Substitutions at a nanobody interface with a DUF1127 domain-containing protein

The target is a DUF1127 domain-containing protein from Paracoccaceae; the sequence shown may be one domain of it: MAFAHDVQYLEHSLADRLHLLRAAFVEWNARRAVFRQVTDELSVLSDRDLADLGFSRLDIPRVAREAAAAV
The binder is a nanobody, and this starting design is the first baseline: QVKLEESGGGSVQAGGSLRLSCAASGHISRVLSMGWFRQVPGKEREGVARIIPIIDRTWYADSVRDRFTISQDNAKNTVYLQMNSLKLEDTAIYYCTLGNGLLPSRPGPDDVWGQGTQVTVSS

Computed backbone of the complex, before any changes:
């Protein structure tokens, strides 16, 4: 790694990469929060309540993943 | 404080249509569902329709399925109930609800309720 101008280029590139990683983390965290919320709320429903929504208890992980992906 | 304001009720002949609106205002921090219940005086409230955007689901009572349609505006703070092919048995007070849970057909303990709007279907 050349030091003089490569260090300044690397600092600018690192700042850009840190912004991208932070944005990805914020997005990932928001999706995870939705996954947890949907999982928790569906898990306390009775089998009848779940059937009214059109799925079974076995579907909860898939429904929660779909909800998180739509964020 | 969340407030719900219903509109669109009234009188209509059987076979007709009405569209109910419900606008939510105030601090809305945890809304998982919006929907409609109805009550005939002397009877218990029954669920009519509910929209649950977070899981992309709608629910309808069997008595209104294929005749009523629930929808929501882009801001997610107004819900509509399009009521087509109205029958005499649809006569009731219609209540908008805003729920913090995912219960489809029953009221939740922390649900917010509107004041109700009368729908009267005559022959």
């Amino acid at each position: 790694m050349a030091f003089a101008h490569d260090v300044q280029y690397l600092e600018h590139s690192l700042a850009d990469r840190l912004h991208l990683l932070r944005a990805a983390f914020v997005e990932w965290n928001a999706r995870r929060a939705v996954f947890r919320q949907v999982t928790d709320e569906l898990s306390v429903l009775s089998d009848r309540d779940l059937a009214d929504l059109g799925f079974s208890r076995l579907d909860i992980p898939r429904v929660a993943r779909e909800a998180a992906a739509a964020v | 404080q969340v407030k719900l304001e219903e509109s669109g009720g009234g009188s209509v002949q059987a076979g007709g249509s009405l569209r109910l609106s419900c606008a939510a205002s105030g601090h809305i921090s945890r809304v998982l569902s919006m929907g409609w219940f109805r009550q005939v005086p002397g009877k218990e409230r029954e669920g009519v329709a509910r929209i649950i955007p977070i899981i992309d689901r709608t629910w309808y009572a069997d008595s209104v399925r294929d005749r009523f349609t629930i929808s929501q505006d882009n801001a997610k703070n107004t819900v509509y109930l399009q009521m087509n092919s109205l029958k005499l048995e649809d006569t009731a007070i219609y209540y908008c609800t805003l729920g913090n849970g995912l219960l489809p057909s029953r009221p939740g303990p922390d649900d917010v309720w509107g004041q109700g709007t009368q729908v009267t279907v005559s022959s």

Residues are numbered sequentially along each chain as shown, not by an antibody scheme. Every structure here is a computed model, and every effect on binding is a prediction from scoring the modelled interface, not a laboratory measurement.

The site on the target combines a greasy surface with acidic residues. In the starting model, the binder's CDR1 residue Leu32 rests on target Gln37. In CDR2, Ile54 and Ile55 cover target Val34, Val38, Phe55 and Val63, Arg57 hydrogen-bonds to the backbone of target Leu53, and Trp59 lies against target Asp52. In CDR3, Leu102 meets target Glu41 and Leu42, Leu103 meets Leu45, Pro104 sits against Asp49, Asp52 and Leu53, and Arg106 forms a salt bridge with Asp49. Each mutant below is compared with the current baseline, which changes only when a mutant is predicted to bind better.

1. The first mutant carries Ile55Asn plus Ser105Lys, in CDR2 and CDR3. It is a poorer predicted binder, and the baseline stays. In the baseline, Ile55 packs against target Val38, Phe55 and Val63, while Ser105 has no steady target contact. The mutant's modelled placement is not reliable enough to read new contacts. Polar asparagine probably suits this greasy pocket less well than isoleucine, though the lysine may contribute too.

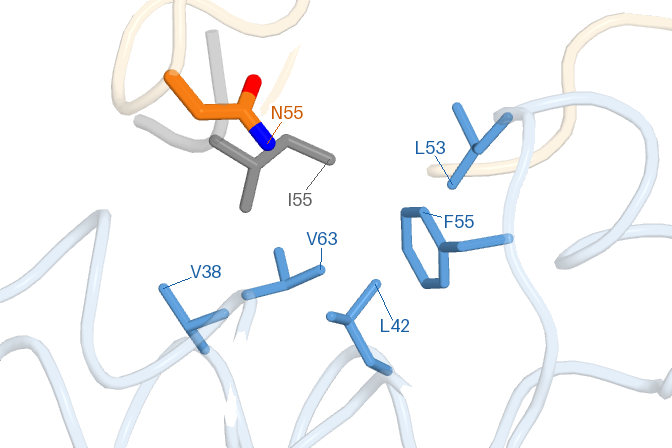
Ile55Asn, with the old side chain in gray, the new one in orange and target Val38, Leu42, Leu53, Phe55 and Val63 in blue; the mutant is laid onto the baseline's pose. The close-ups each come from a single predicted structure, whose polar contacts are dashed; some don't hold up in repeat predictions, and the text doesn't count them.

2. Next comes Arg57Tyr plus Ser105Lys. This mutant, too, is predicted to bind less well than the baseline, which is kept. Arg57, in CDR2, hydrogen-bonds to the backbone of target Leu53, although it also sits near the like-charged target Arg62. Tyrosine removes that repulsion but also the arginine's positive, hydrogen-bonding side chain, which may cost more. The mutant's pose is uncertain, and the two substitutions cannot be separated.

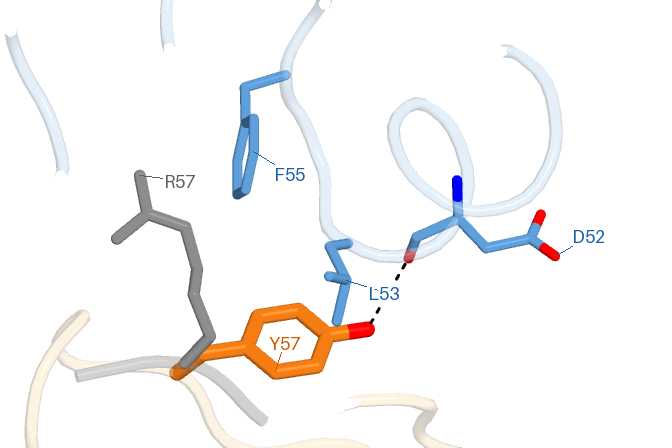
Arg57Tyr beside target Asp52, Leu53 and Phe55.

3. Gly101Ala is a single substitution in CDR3. It is a better predicted binder and becomes the baseline. Residue 101 makes only slight contact with target Glu41, before and after, so the contacts do not explain the gain.

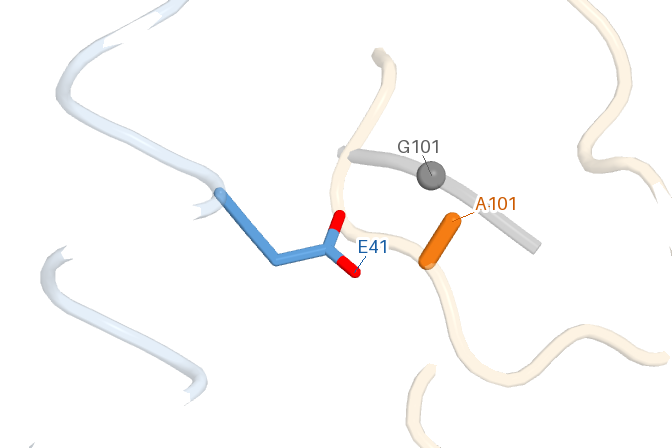
Gly101Ala near target Glu41.

4. Arg57Glu plus Arg106Tyr changes two arginines, one in CDR2 and one in CDR3. The result is a far poorer predicted binder, and the baseline is unchanged. Arg57 holds the backbone of target Leu53 and packs on Leu53 and Phe55; Arg106 pairs with the negative charge of target Asp49. The mutant's own contacts cannot be trusted, but losing two positive charges beside an acidic surface is a likely part of the problem.

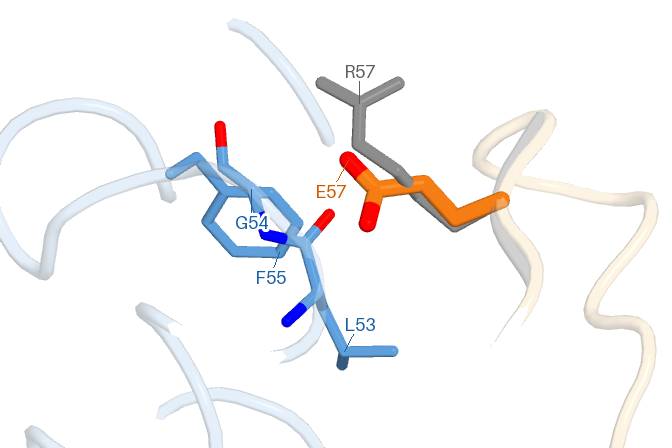
Arg57Glu with target Leu53, Gly54 and Phe55, the mutant laid onto the baseline's pose.

5. Leu102Asn plus Leu103Trp alters neighbouring CDR3 residues. It is a much weaker predicted binder than the baseline, which stands. Leu102 packs on target Val38, Glu41 and Leu42, and its backbone hydrogen-bonds to Glu41; Leu103 only grazes target Leu45. No dependable pose emerges for the mutant. Asparagine is a polar replacement on a largely greasy patch, a plausible cost, but the tryptophan's share is unknown.

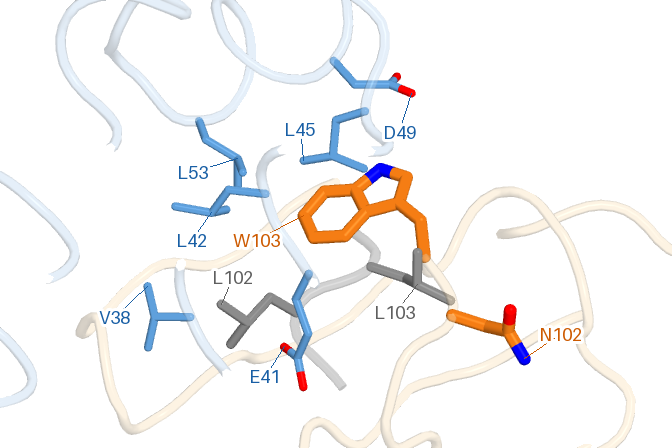
Leu102Asn and Leu103Trp with target Val38, Glu41, Leu42, Leu45, Asp49 and Leu53.

6. Arg57Lys plus Thr58Gln tests two adjacent CDR2 positions. Predicted binding falls sharply, so the baseline remains. Arg57 again offers its hydrogen bond to the Leu53 backbone and its packing on target Leu53 and Phe55, while Thr58 lightly touches target Asp52 and Leu53. Lysine keeps the positive charge, so charge alone does not appear to rescue this pair. The model does not settle on a pose that would show which substitution matters more.

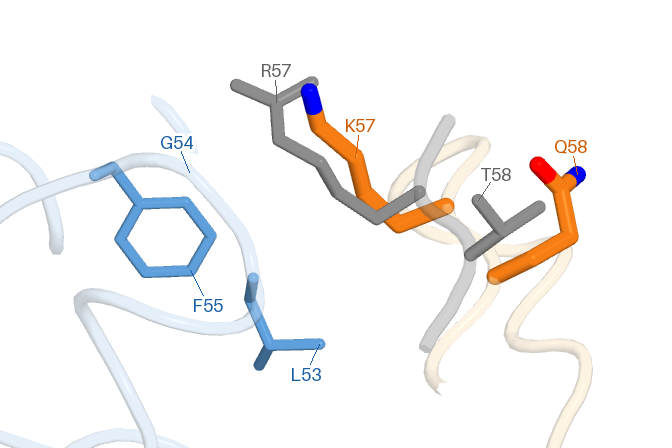
Arg57Lys and Thr58Gln near target Leu53, Gly54 and Phe55.

7. Ala101Leu plus Leu102Ala enlarges one CDR3 side chain and shrinks the next. It is a poorer predicted binder, and the baseline is retained. Ala101 has only a faint contact with target Glu41, whereas Leu102 covers Val38, Glu41 and Leu42. Alanine's smaller side chain probably covers less of that patch, though the leucine at 101 may also matter and the mutant's pose is unclear.

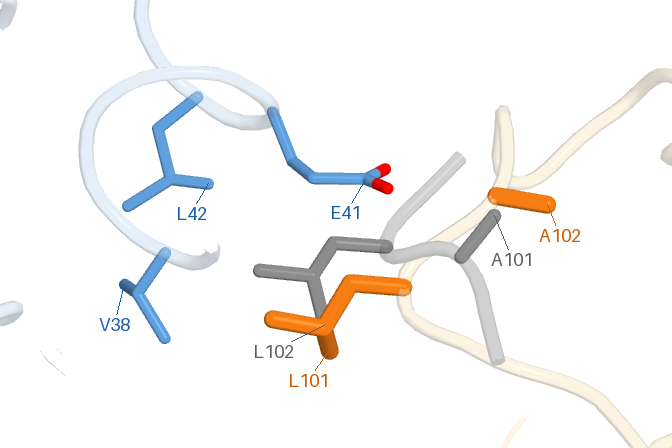
Ala101Leu and Leu102Ala with target Val38, Glu41 and Leu42, the mutant laid onto the baseline's pose.

8. Ala101Glu plus Leu103Tyr changes two CDR3 positions. The mutant is a better predicted binder and is carried forward as the baseline. Glu101 still only skims target Glu41, while Tyr103 now packs on target Leu45, where Leu103 had a marginal contact. Pro104 also gains packing on Asp52. Tyrosine's larger aromatic side chain may account for the firmer contact with Leu45, but the gain belongs to the pair.

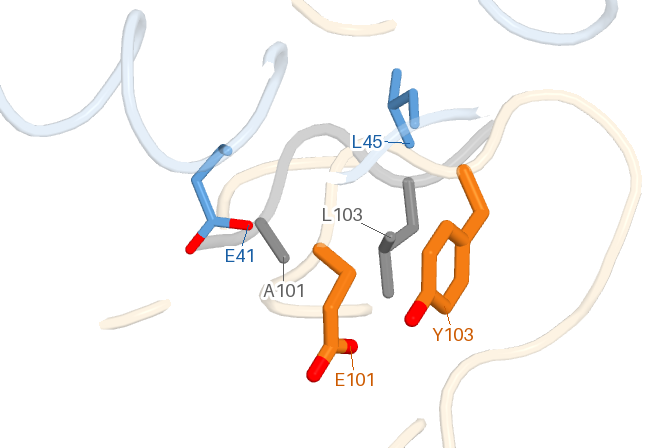
Ala101Glu and Leu103Tyr with target Glu41 and Leu45.

9. Pro104Tyr stands alone, again in CDR3. It is a far poorer predicted binder, leaving the baseline in place. Pro104 packs on target Asp49, Asp52 and Leu53. Tyrosine is much bulkier and may not fit the space the proline fills, but the mutant's uncertain pose cannot confirm this.

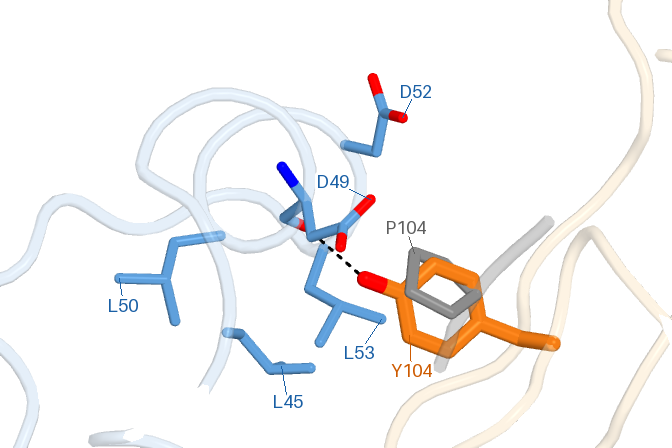
Pro104Tyr with target Leu45, Asp49, Leu50, Asp52 and Leu53.

10. Arg30Ser plus Leu32Tyr moves to CDR1. This mutant is predicted to bind better and becomes the baseline. Arg30 brushes target Gln37, while Ser30 brushes Val34. Leu32 packs on Gln37, but Tyr32 has no steady target contact. Instead, the unchanged neighbour Val31 now packs on Gln37 and Val38, while Ile55 loses Val38 and Pro104 loses Asp52. Val31's new contacts may help outweigh those losses; neither substitution can be credited separately.

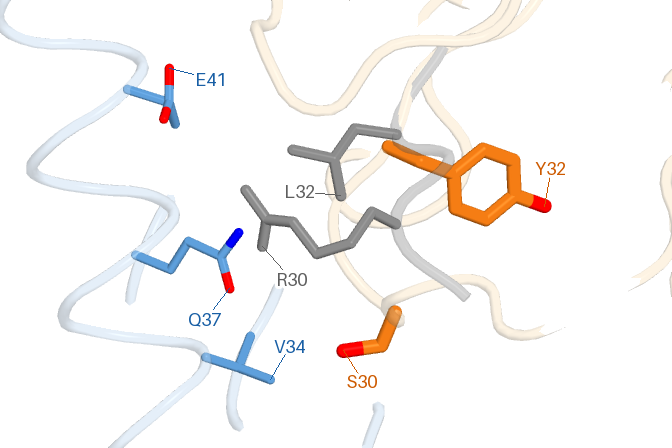
Arg30Ser and Leu32Tyr with target Val34, Gln37 and Glu41.

11. Ile55Ser plus Arg57Gly returns to CDR2. It is a far weaker predicted binder, and the baseline holds. Ile55 packs on target Phe55 and Val63; Arg57 bonds to the Leu53 backbone and packs on Leu53 and Phe55. Both replacements are smaller, and together they probably give up much of this greasy contact and the arginine's hydrogen bond. The mutant's placement is too doubtful to show what replaces them.

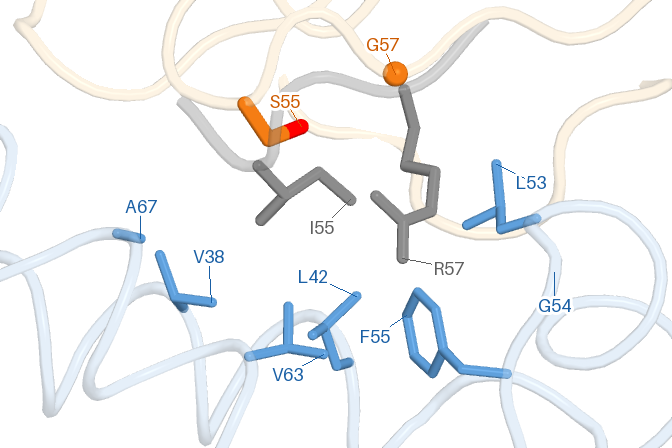
Ile55Ser and Arg57Gly with target Val38, Leu42, Leu53, Gly54, Phe55, Val63 and Ala67, the mutant laid onto the baseline's pose.

12. Ser30Gln plus Leu102Phe joins a CDR1 change to a CDR3 change. It is a better predicted binder and the new baseline. Gln30 packs on target Val71, where Ser30 had only grazed Val34. Phe102 covers Val38 as well as Glu41 and Leu42. Val31 adds Val34 and Pro104 regains Asp52, although Arg57 no longer packs on Leu53. The larger side chains at 30 and 102 plausibly extend the contact surface, but their separate effects are unknown.

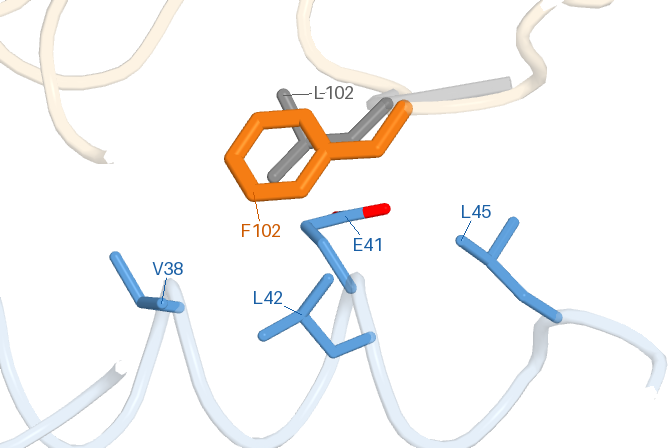
Leu102Phe with target Val38, Glu41, Leu42 and Leu45.

13. Ile55Phe plus Glu101Tyr puts an aromatic residue in both CDR2 and CDR3. Predicted binding is far worse, so the baseline stays. Yet Phe55 packs on target Val38, Leu42, Phe55 and Val63, more than Ile55 reaches, and Tyr101 packs on Glu41 in place of a like-charge encounter. Meanwhile Ile54 leaves Val34 and Val38 for Ala67. The bulk of Phe55 may displace its neighbour, but the contacts do not fully explain so large a drop.

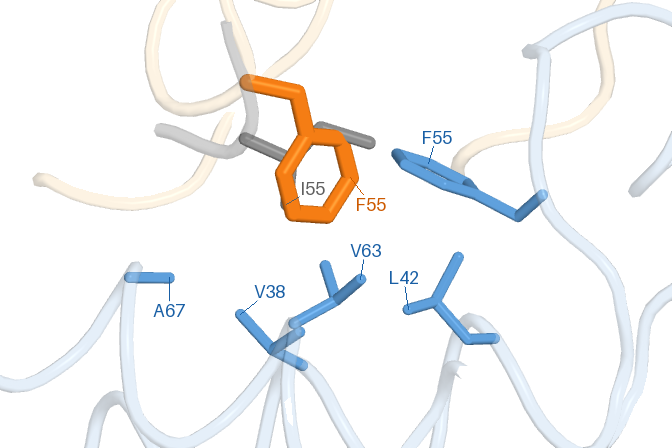
Ile55Phe with target Val38, Leu42, Phe55, Val63 and Ala67.

14. Trp59Gln plus Phe102His replaces an aromatic residue in CDR2 and another in CDR3. The pair makes a much poorer predicted binder; the baseline is kept. Gln59 hydrogen-bonds to target Asp52 and packs on Asp52 and Leu53, but His102 merely grazes Glu41, whereas Phe102 covers Val38, Glu41 and Leu42. Contacts from Val31, Ile54 and Pro104 thin out as well. Histidine's greater polarity may suit the greasy patch less, although the loss cannot be assigned to either substitution.

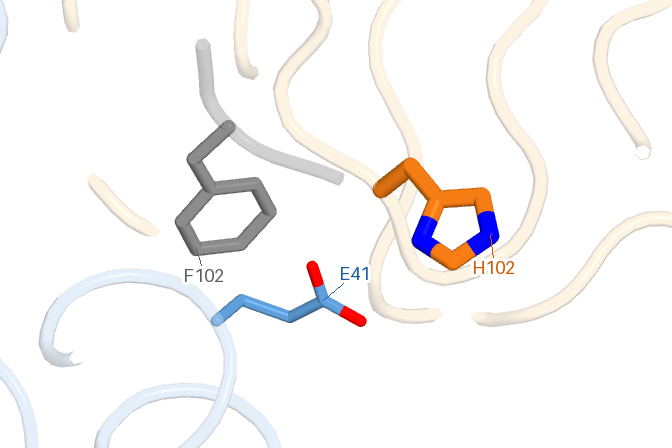
Phe102His beside target Glu41, with the old binder laid onto the new pose.

15. Phe102Leu plus Tyr103Arg changes adjacent CDR3 residues. It is a poorer predicted binder than the baseline, which does not change. Leu102 packs only on target Glu41, giving up Val38 and Leu42, while Arg103 still packs on Leu45. Arg57 regains Leu53 but again sits near like-charged Arg62, and Pro104 loses Asp52. The smaller side chain at 102 probably contributes to the narrower contact, with the effect of Arg103 unresolved.

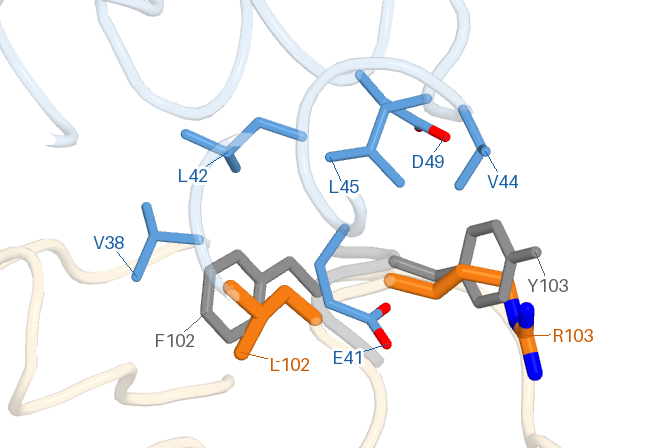
Phe102Leu and Tyr103Arg with target Val38, Glu41, Leu42, Val44, Leu45 and Asp49.

16. Glu101Ser is a single CDR3 substitution. It is about as good a predicted binder as the baseline, which is therefore retained. Glu101 sits close to the like-charged target Glu41; Ser101 touches it only lightly. Removing the negative charge brings no clear predicted gain, so this repulsion is probably not a major cost.

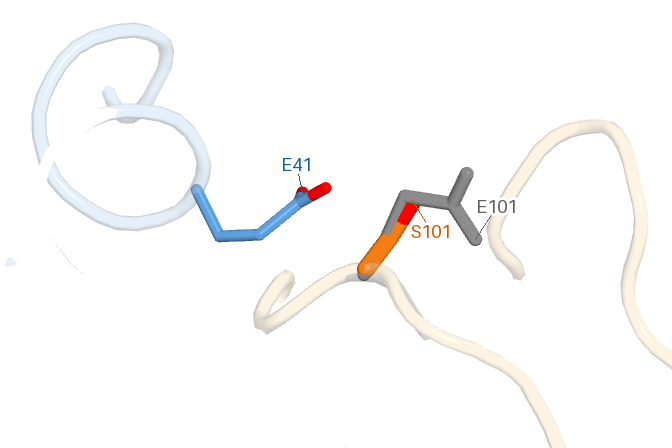
Glu101Ser beside target Glu41.

The best design overall is the mutant from trial 12, predicted to bind far better than the starting design: QVKLEESGGGSVQAGGSLRLSCAASGHISQVYSMGWFRQVPGKEREGVARIIPIIDRTWYADSVRDRFTISQDNAKNTVYLQMNSLKLEDTAIYYCTLGNEFYPSRPGPDDVWGQGTQVTVSS

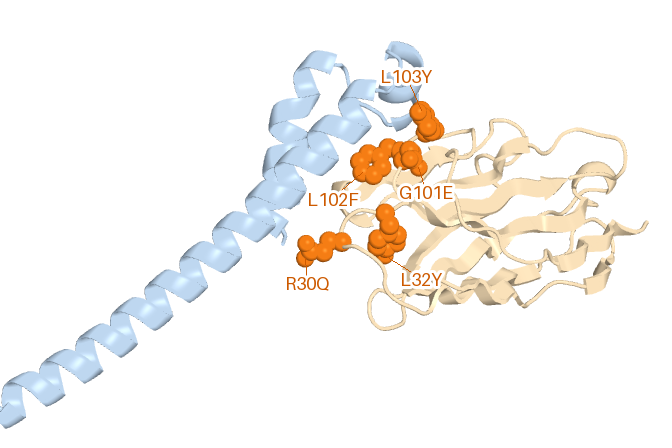
The whole final complex, with the target in pale blue, the binder in pale orange and side chains that differ from the start as orange spheres.

What this target wants, as far as the predictions go, is a broad greasy contact flanked by positive charge. At binder position 102, they favor a large, nonpolar side chain over target Val38, Glu41 and Leu42: phenylalanine appears in the best design, while mutants with asparagine, alanine, histidine or a return to leucine all fare worse, each alongside another change. Isoleucine is favored at 55, facing target Phe55 and Val63; the polar and the bulkier aromatic replacements all sit in poorer mutants, again never alone.

Arginine is favored at 57, where it reaches the backbone of target Leu53; tyrosine, glutamate, lysine and glycine all appear in losing pairs. Keeping Arg106 opposite target Asp49 is also sensible, though it is tested only together with a change at 57. The clearest single warning is at 104: keep the compact proline and avoid tyrosine. Tyrosine at 103 and glutamine at 30 belong to improved pairs, and Trp59 is best left in place, on the evidence of one paired mutant. Position 101 looks more tolerant: alanine improves on glycine, and serine matches glutamate. Finally, added contacts alone are a poor guide, as the Ile55Phe plus Glu101Tyr mutant shows.